A binder for the DUF7700 domain-containing protein from Alphaproteobacteria faces a chemically mixed site. One loop sets a charged arginine beside the nonpolar surfaces of isoleucine, proline and tryptophan, while a nearby helix presents further polar groups. All structures and binding outcomes here are computed predictions, untested by experiment.

Target: MPEQPQPQRVQQSMPEEENGWHRIDAGPHLLIMFNPNRQLLGRQPDEIERPSILVAVAGKREQALRFDPFSLGSHYHIRPSQRGRQIPLWVEEGQTPLDVALAFFDKPLRFRGLLAQADEDDVAAQLDDADLVGVARQIRDRYASARHITAA

Starting binder, 91 residues: MSKFERMFEYYTSVYGLSPEEAVAHIFMYFFDLKLDQFKNPFEIYKLARGLEENDEEKLKKLEEVIKNDEELKKQFEEAKRLLKEAKKKKQ

Here is the predicted structure of the unmutated complex.
């Protein structure tokens, strides 16, 4: 019999480029998806902005990392489908949650350190620093474009 | 109360991290502020996992590689103190 479509969706898998999700060019080893304001199913409308950055190893659908630099309750995950723990993003006065999350990409050794914690040491060793800095730039540009449209 | 300890209470009480998870991630936060001052910062991230793993050999090596940085030594001692206190509360 042919394989059936998966009727239950794993909430911790990588999405398709739809419903606000955009693919970010991260080089050949990673799949990175960004949503400038993620919709949470079943949640009542509120004022909280929920940008999200999802990271998987290329060719895999499981999230190795997720950054949720929400305007309130900002955090990140290491292997959220397996561990489930929210780790706080510590946001200082004068910072935004998104900038704190993107600092992991602006200083690529920080990001490679997180991948090692996600049991992806070999992938972490293969990354190009310029690709990671480029991820941060692309996300900033896309986020700024989304806010400009909304503010106008 | 030190910034490390304020973060520790936030990480454990609000986010429910174990003491070991909390101190490891908080130490890495302080190391991140200085990572470009170290020749092999990736090694330090690997050794700092010893706080989460309770790996004494990694912690001894970490203490050696940070020995000339007074701020990181201070943060490492805070991490060890808070872990010791947390283990006593479990008993």
């Amino acid at each position: 019999m042919p394989e059936q479509p998966q009727p239950q969706r794993v909430q911790q898998s990588m999405p398709e480029e739809e419903n606000g999700w955009h693919r970010i060019d991260a080089g050949p080893h990673l799949l990175i998806m960004f949503n400038p304001n993620r919709q949470l199913l079943g949640r009542q409308p509120d004022e909280i902005e929920r940008p999200s950055i999802l990271v998987a190893v290329a060719g895999k659908r499981e999230q190795a990392l997720r950054f949720d630099p929400f305007s309130l309750g900002s955090h990140y995950h290491i292997r959220p489908s397996q561990r489930g723990r929210q780790i706080p993003l510590w946001v200082e006065e004068g910072q935004t949650p998104l900038d704190v999350a993107l600092a992991f990409f602006d200083k690529p050794l920080r990001f490679r350190g997180l991948l090692a914690q996600a049991d992806e040491d070999d992938v972490a060793a293969q990354l190009d620093d310029a690709d990671l800095v480029g991820v941060a730039r692309q996300i900033r540009d896309r986020y700024a474009s989304a806010r400009h449209i909304t503010a106008a | 109360m030190s910034k490390f300890e304020r973060m520790f209470e936030y990480y454990t009480s609000v986010y429910g991290l174990s003491p070991e998870e909390a101190v490891a991630h908080i130490f890495m936060y302080f190391f991140d502020l200085k990572l470009d001052q170290f020749k092999n910062p990736f090694e330090i991230y690997k050794l700092a996992r010893g706080l989460e793993e309770n790996d004494e050999e990694k912690l001894k090596k970490l203490e050696e590689v940070i020995k000339n940085d007074e701020e990181l030594k201070k943060q490492f001692e805070e991490a060890k103190r808070l872990l010791k206190e947390a283990k006593k509360k479990k008993q």

Each step mutates the parent sequence, the best binder so far. Residues numbered 73 or higher are the target's, and lower ones the binder's, unless stated otherwise.

The first step puts glutamate in place of Tyr15 and tyrosine in place of Gly16. Tyr15 hydrogen-bonds to the target's Ser74 backbone and rests against His75, Gln86 and Pro88; Gly16 grazes Arg85. The predicted binding call is a large loss. No reliable pose emerges, and either the lost ring or the lost glycine flexibility could be responsible.

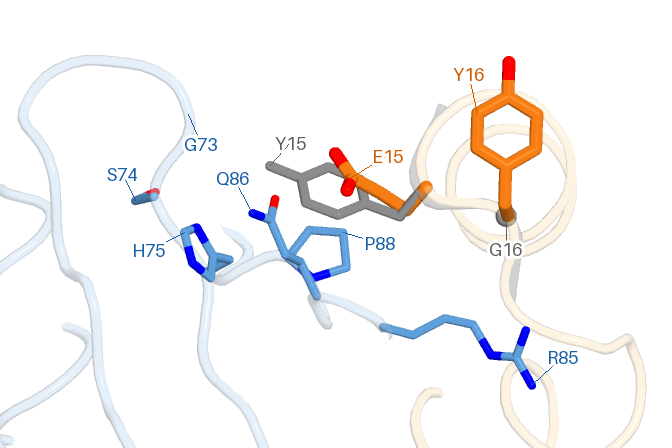
Glutamate 15 and tyrosine 16 near Ser74, Arg85 and Pro88, with old side chains gray, new ones orange and target residues blue. These views use one predicted model apiece and draw its polar contacts as dashes; only those that persist from model to model count as bonds in the text.

Next comes phenylalanine in place of both Leu17, which touches Arg85, and Met28, which touches Gln117. This sequence is predicted to bind much more loosely. Both rings keep those partners and Phe17 adds Ile87, but Tyr15 loses its hydrogen bond, perhaps because the bulk disturbs the fit.

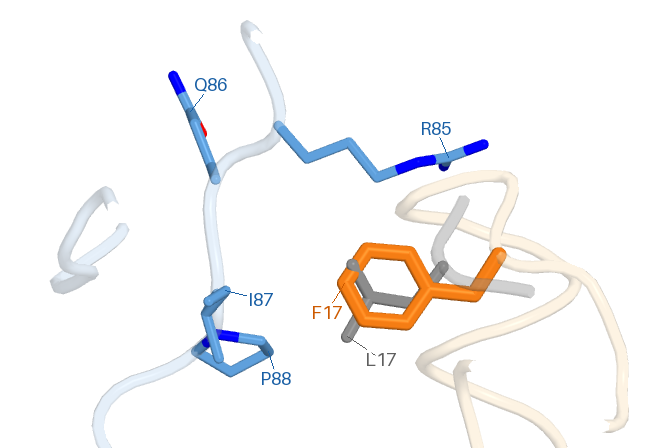
Phenylalanine in place of Leu17, near Arg85 and Ile87.

Phenylalanine in place of Leu17 is then tried alone, again at Arg85. The mutation makes the modelled binding worse. The ring reaches Ile87 and Pro88 too, so additional contact is no guarantee of improvement. The milder loss suggests that Phe28 contributed to the previous result.

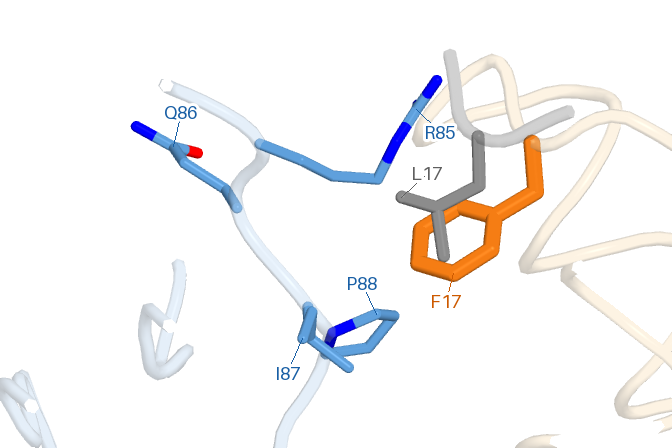
The single phenylalanine 17 mutation, beside Arg85, Ile87 and Pro88.

Arginine in place of Tyr29 removes a ring that lies against Trp90 and hydrogen-bonds to Glu92. The computed call is essentially no change. Arg29 hydrogen-bonds to Tyr76 and meets Phe104, though near the positive Arg110; gains and costs plausibly cancel.

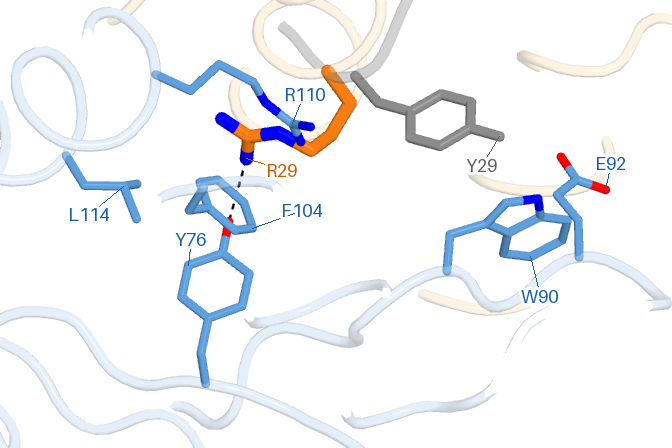
Arginine in place of Tyr29, among Tyr76, Trp90, Glu92 and Phe104.

Leucine in place of Tyr11 comes with tyrosine in place of Arg49; the old residues touch Pro88 and Gln117, respectively. The resulting sequence is expected to bind far more loosely. The pose shifts, Leu11 only brushes the target, Tyr49 finds no lasting partner, and Asp32 loses its salt bridge to Arg110. Either mutation could be the cause.

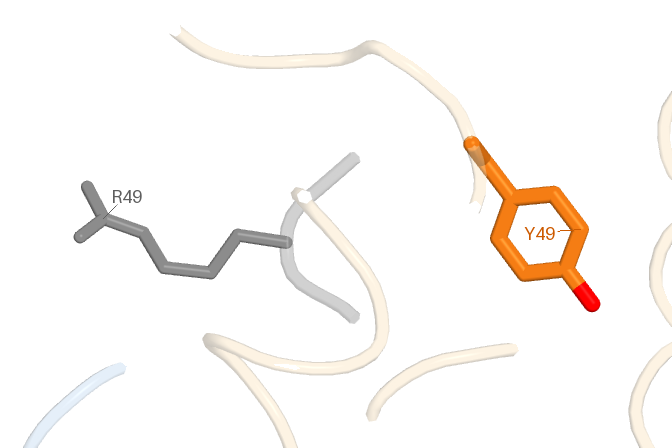
Tyrosine in place of Arg49, with the old binder overlaid on the new pose.

The next step puts aspartate in place of His25, which sits against Ile87, and lysine in place of Gln37, which has no stable target contact. The pair improves predicted binding and enters the parent sequence. Asp25 retains Ile87 and forms a salt bridge with Arg85, while Lys37 stays off the target. Charge pairing is the likely explanation, although this step does not separate the mutations.

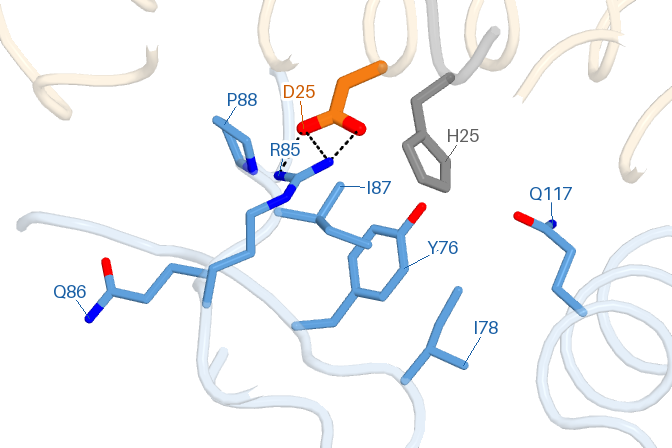
Aspartate in place of His25, near Arg85 and Ile87.

Alanine in place of Tyr10, a neighbor of Trp90, accompanies arginine in place of Lys46, now salt-bridged to Asp121. The predicted call is little change, so neither is kept. Both contacts survive, suggesting that a methyl group suffices at 10 and either cation at 46.

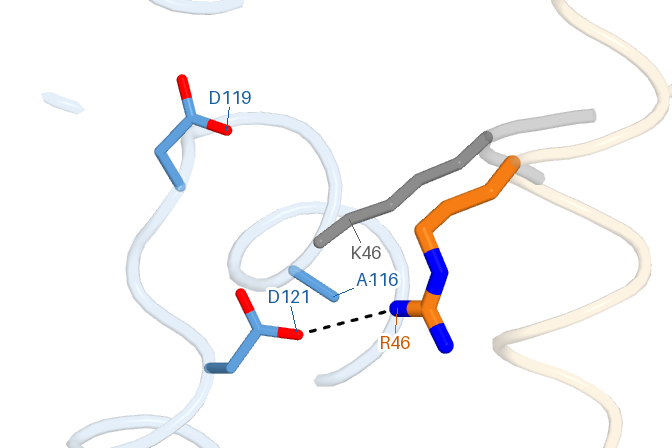
Arginine in place of Lys46, near Ala116 and Asp121.

Arginine in place of Met28 alters a residue that now scarcely reaches Gln117. The sequence binds about as tightly in the prediction. Arg28 hydrogen-bonds to Gln117 as Arg49 lets go of it, and also approaches the like-charged Arg85, apparently leaving no net benefit.

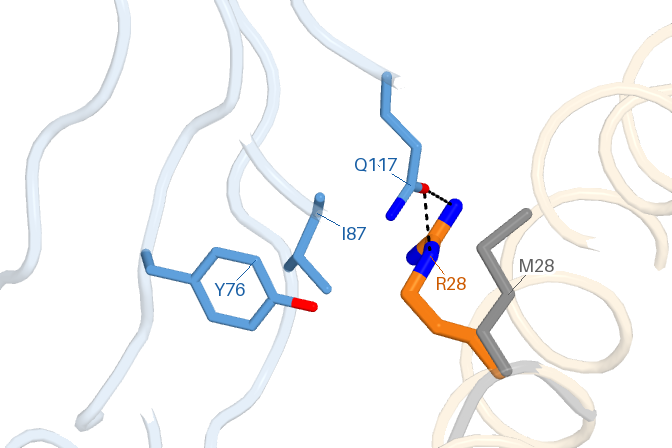
Arginine in place of Met28, near Ile87 and Gln117.

Phenylalanine in place of Tyr15 strips the hydroxyl from a residue that contacts Gly73, Ser74 and Pro88 and hydrogen-bonds to the Ser74 backbone. The mutation leaves modelled binding much the same. Phe15 nestles against Gly73, His75, Gln86 and Pro88, so the ring seems to matter more than the hydrogen bond.

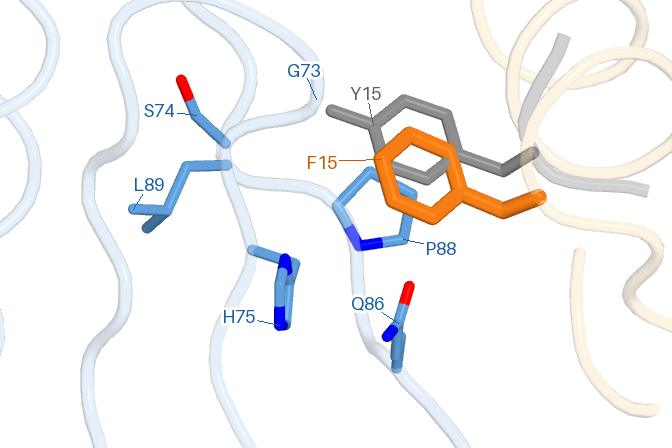
Phenylalanine in place of Tyr15, among Gly73, His75 and Pro88.

Leucine in place of Arg49 removes a hydrogen bond to Gln117 and a positive charge near Arg85. The computed call is a large loss. No dependable pose remains. The contacts do not explain this, since the same hydrogen bond disappeared harmlessly with Arg28.

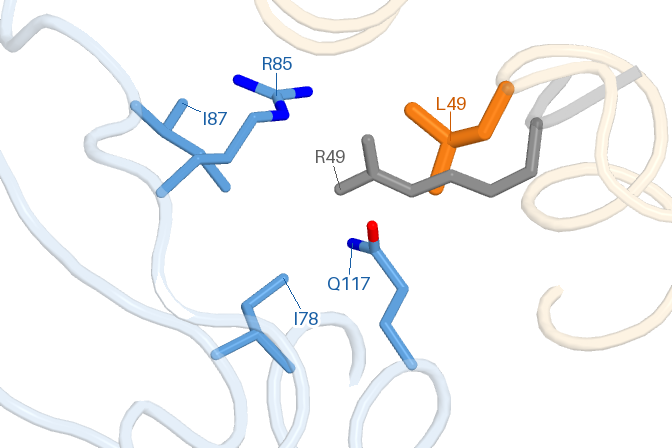
Leucine in place of Arg49, overlaid on the earlier pose near Arg85 and Gln117.

Serine in place of the binder's Ala86 changes a fifth-helix position with no regular target contact. Predicted tightness is about the same. Serine also stays clear of the target, which probably explains the indifference.

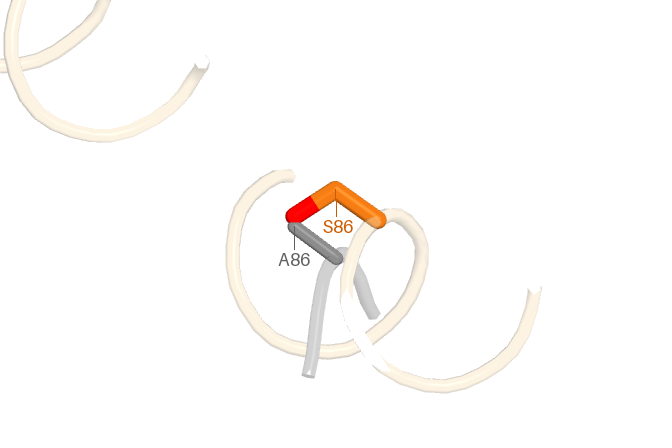
Serine in place of the binder's Ala86, with no target residue close enough to draw.

Isoleucine in place of Asp25 changes the residue that pairs with Arg85 and touches Ile87. The mutation makes expected binding much worse. Ile25 keeps Ile87 but cannot form the salt bridge, supporting the view that charge matters here.

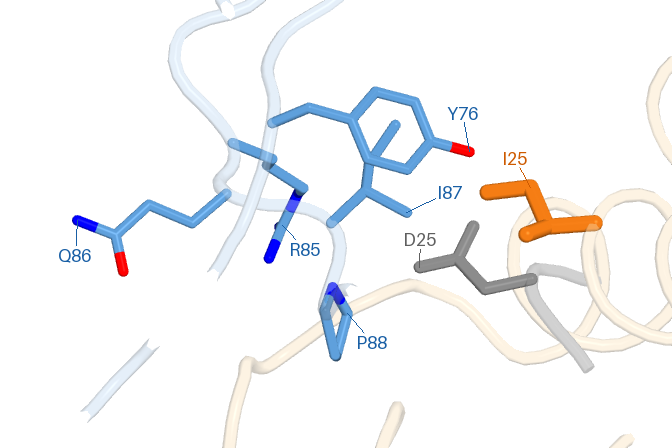
Isoleucine in place of Asp25, near Arg85 and Ile87.

Tyrosine in place of Asp25 offers a ring where the carboxylate meets Arg85, beside Ile87. The predicted call is a loss. Tyr25 contacts Ile78 and Ile87 in a shifted pose; the extra packing may partly offset the missing ion pair.

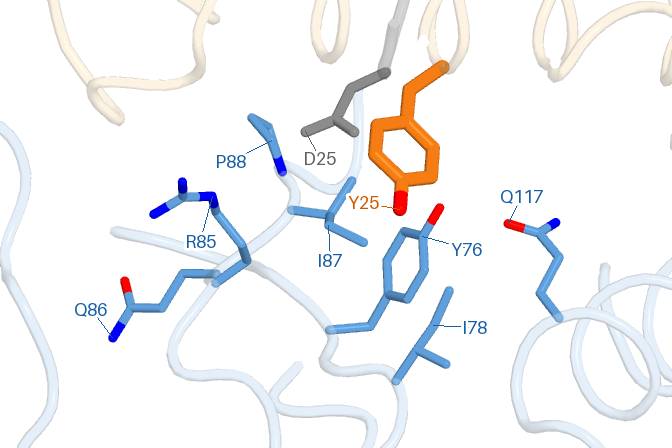
Tyrosine in place of Asp25, near Ile78, Arg85 and Ile87.

Phenylalanine in place of Tyr10, against Trp90, is combined with arginine in place of Glu21, another salt-bridge partner of Arg85. This sequence is predicted to bind more loosely. Phe10 keeps its contact, whereas Arg21 brings like charges together and is the likelier culprit.

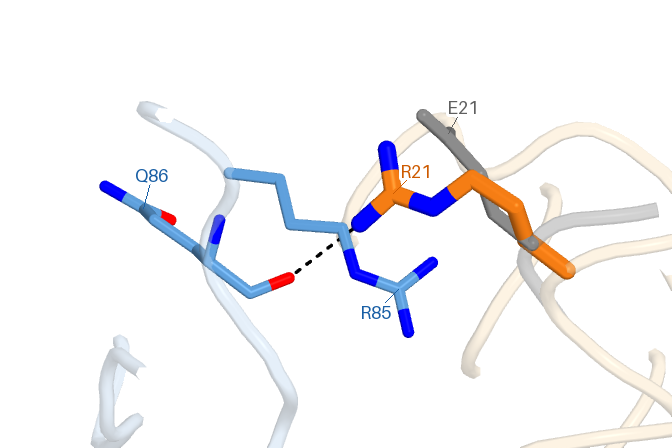
Arginine in place of Glu21, near Arg85 and Gln86.

Arginine in place of Tyr45 replaces a ring lying against Gly113 and Gln117. The mutation makes modelled binding better and joins the parent sequence. Arg45 preserves both contacts and adds hydrogen bonds to Tyr76 and Gln117, including one involving backbone. Its flexible stem and multiple donors seem to suit this polar patch, even though Asp32 trades its Arg110 salt bridge for a backbone hydrogen bond.

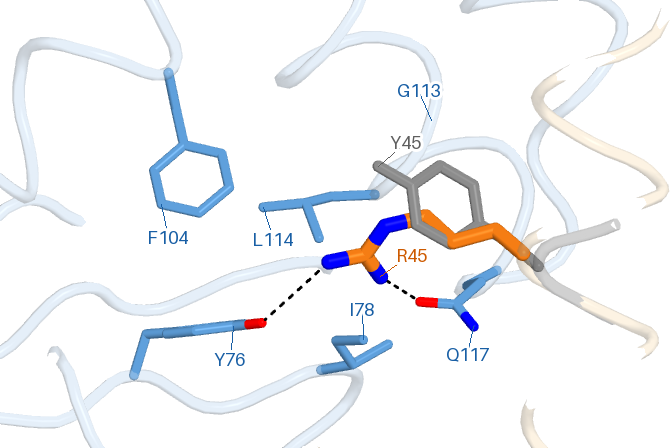
Arginine in place of Tyr45, near Tyr76, Gly113 and Gln117.

Isoleucine in place of Glu21 changes a side chain that both lies along Arg85 and pairs with its charge. The computed call is a large loss. Ile21 still touches Arg85, implying that nonpolar contact cannot replace the salt bridge.

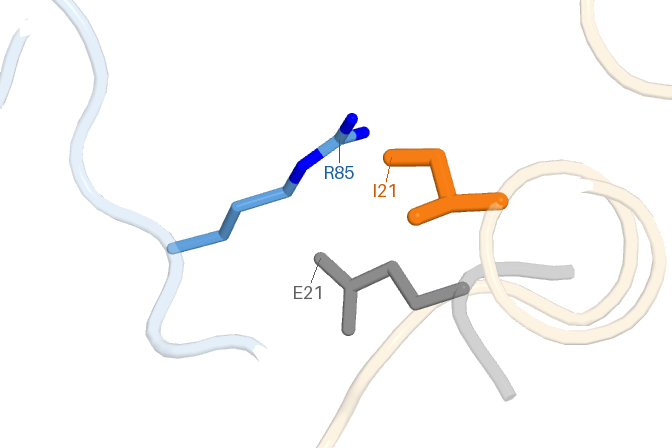
Isoleucine in place of Glu21, beside Arg85.

Tyrosine in place of Glu52 removes a third carboxylate now paired with Arg85. The sequence is expected to bind more loosely. Tyr52 hardly reaches the arginine, and the lost charge pairing is again the probable reason.

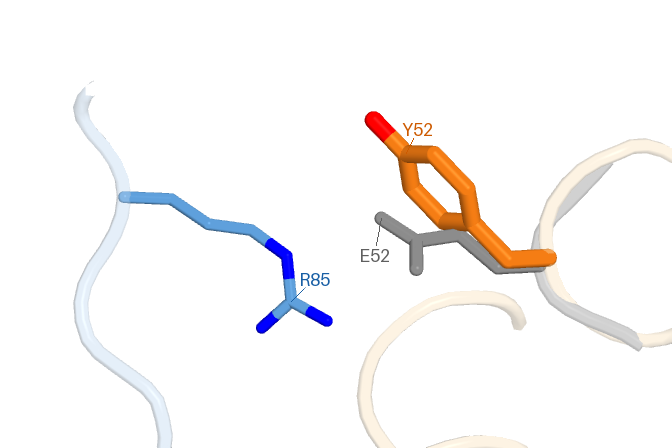
Tyrosine in place of Glu52, beside Arg85.

Isoleucine in place of Tyr15 comes with threonine in place of Asp25, altering the contacts at Gly73, Ser74 and Pro88 and those at Arg85 and Ile87. Together they make predicted binding much worse. Ile15 has no lasting contact, and Thr25 touches Ile87 and Pro88 without a salt bridge. Both losses may contribute.

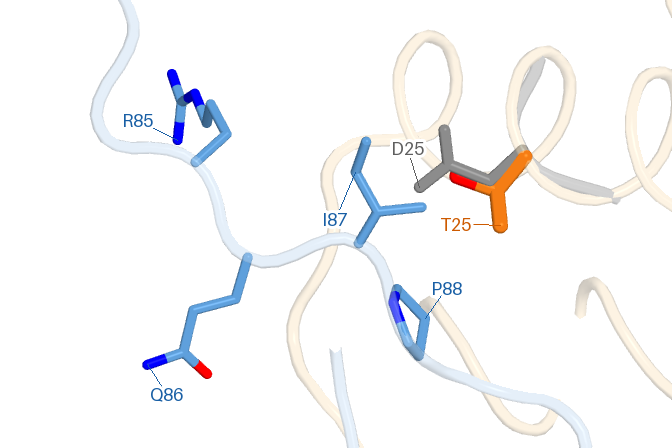
Threonine in place of Asp25, near Arg85, Ile87 and Pro88.

The best design carries Asp25, Lys37 and Arg45. Its interface is modelled with confidence, and it is predicted to bind far better than the starting binder.

Final sequence: MSKFERMFEYYTSVYGLSPEEAVADIFMYFFDLKLDKFKNPFEIRKLARGLEENDEEKLKKLEEVIKNDEELKKQFEEAKRLLKEAKKKKQ

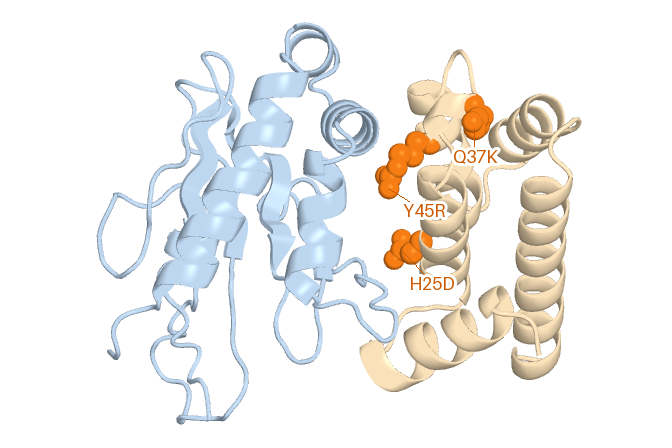
The final complex, with the target pale blue, the binder pale orange and side chains that differ from the start as orange spheres.

The predictions favor acidic side chains at binder positions 21, 25 and 52 around the target's Arg85, and arginine at 45 to hydrogen-bond with Tyr76 and Gln117. They accept tyrosine or phenylalanine at 15 against Gly73 and Pro88, prefer leucine to phenylalanine at 17, and support keeping Arg49, for unclear reasons. Met7, Tyr11 and Tyr29 help cover the target's Trp90, Leu35 and Phe42 lie against its helix, and Lys3 and Lys46 pair with Glu92 and Asp121, though most of these are not tested individually. Positions 10, 28, 29 and 46 tolerate some change without gain. What the predictions most consistently discourage is giving up a carboxylate beside Arg85, even in exchange for more nonpolar contact.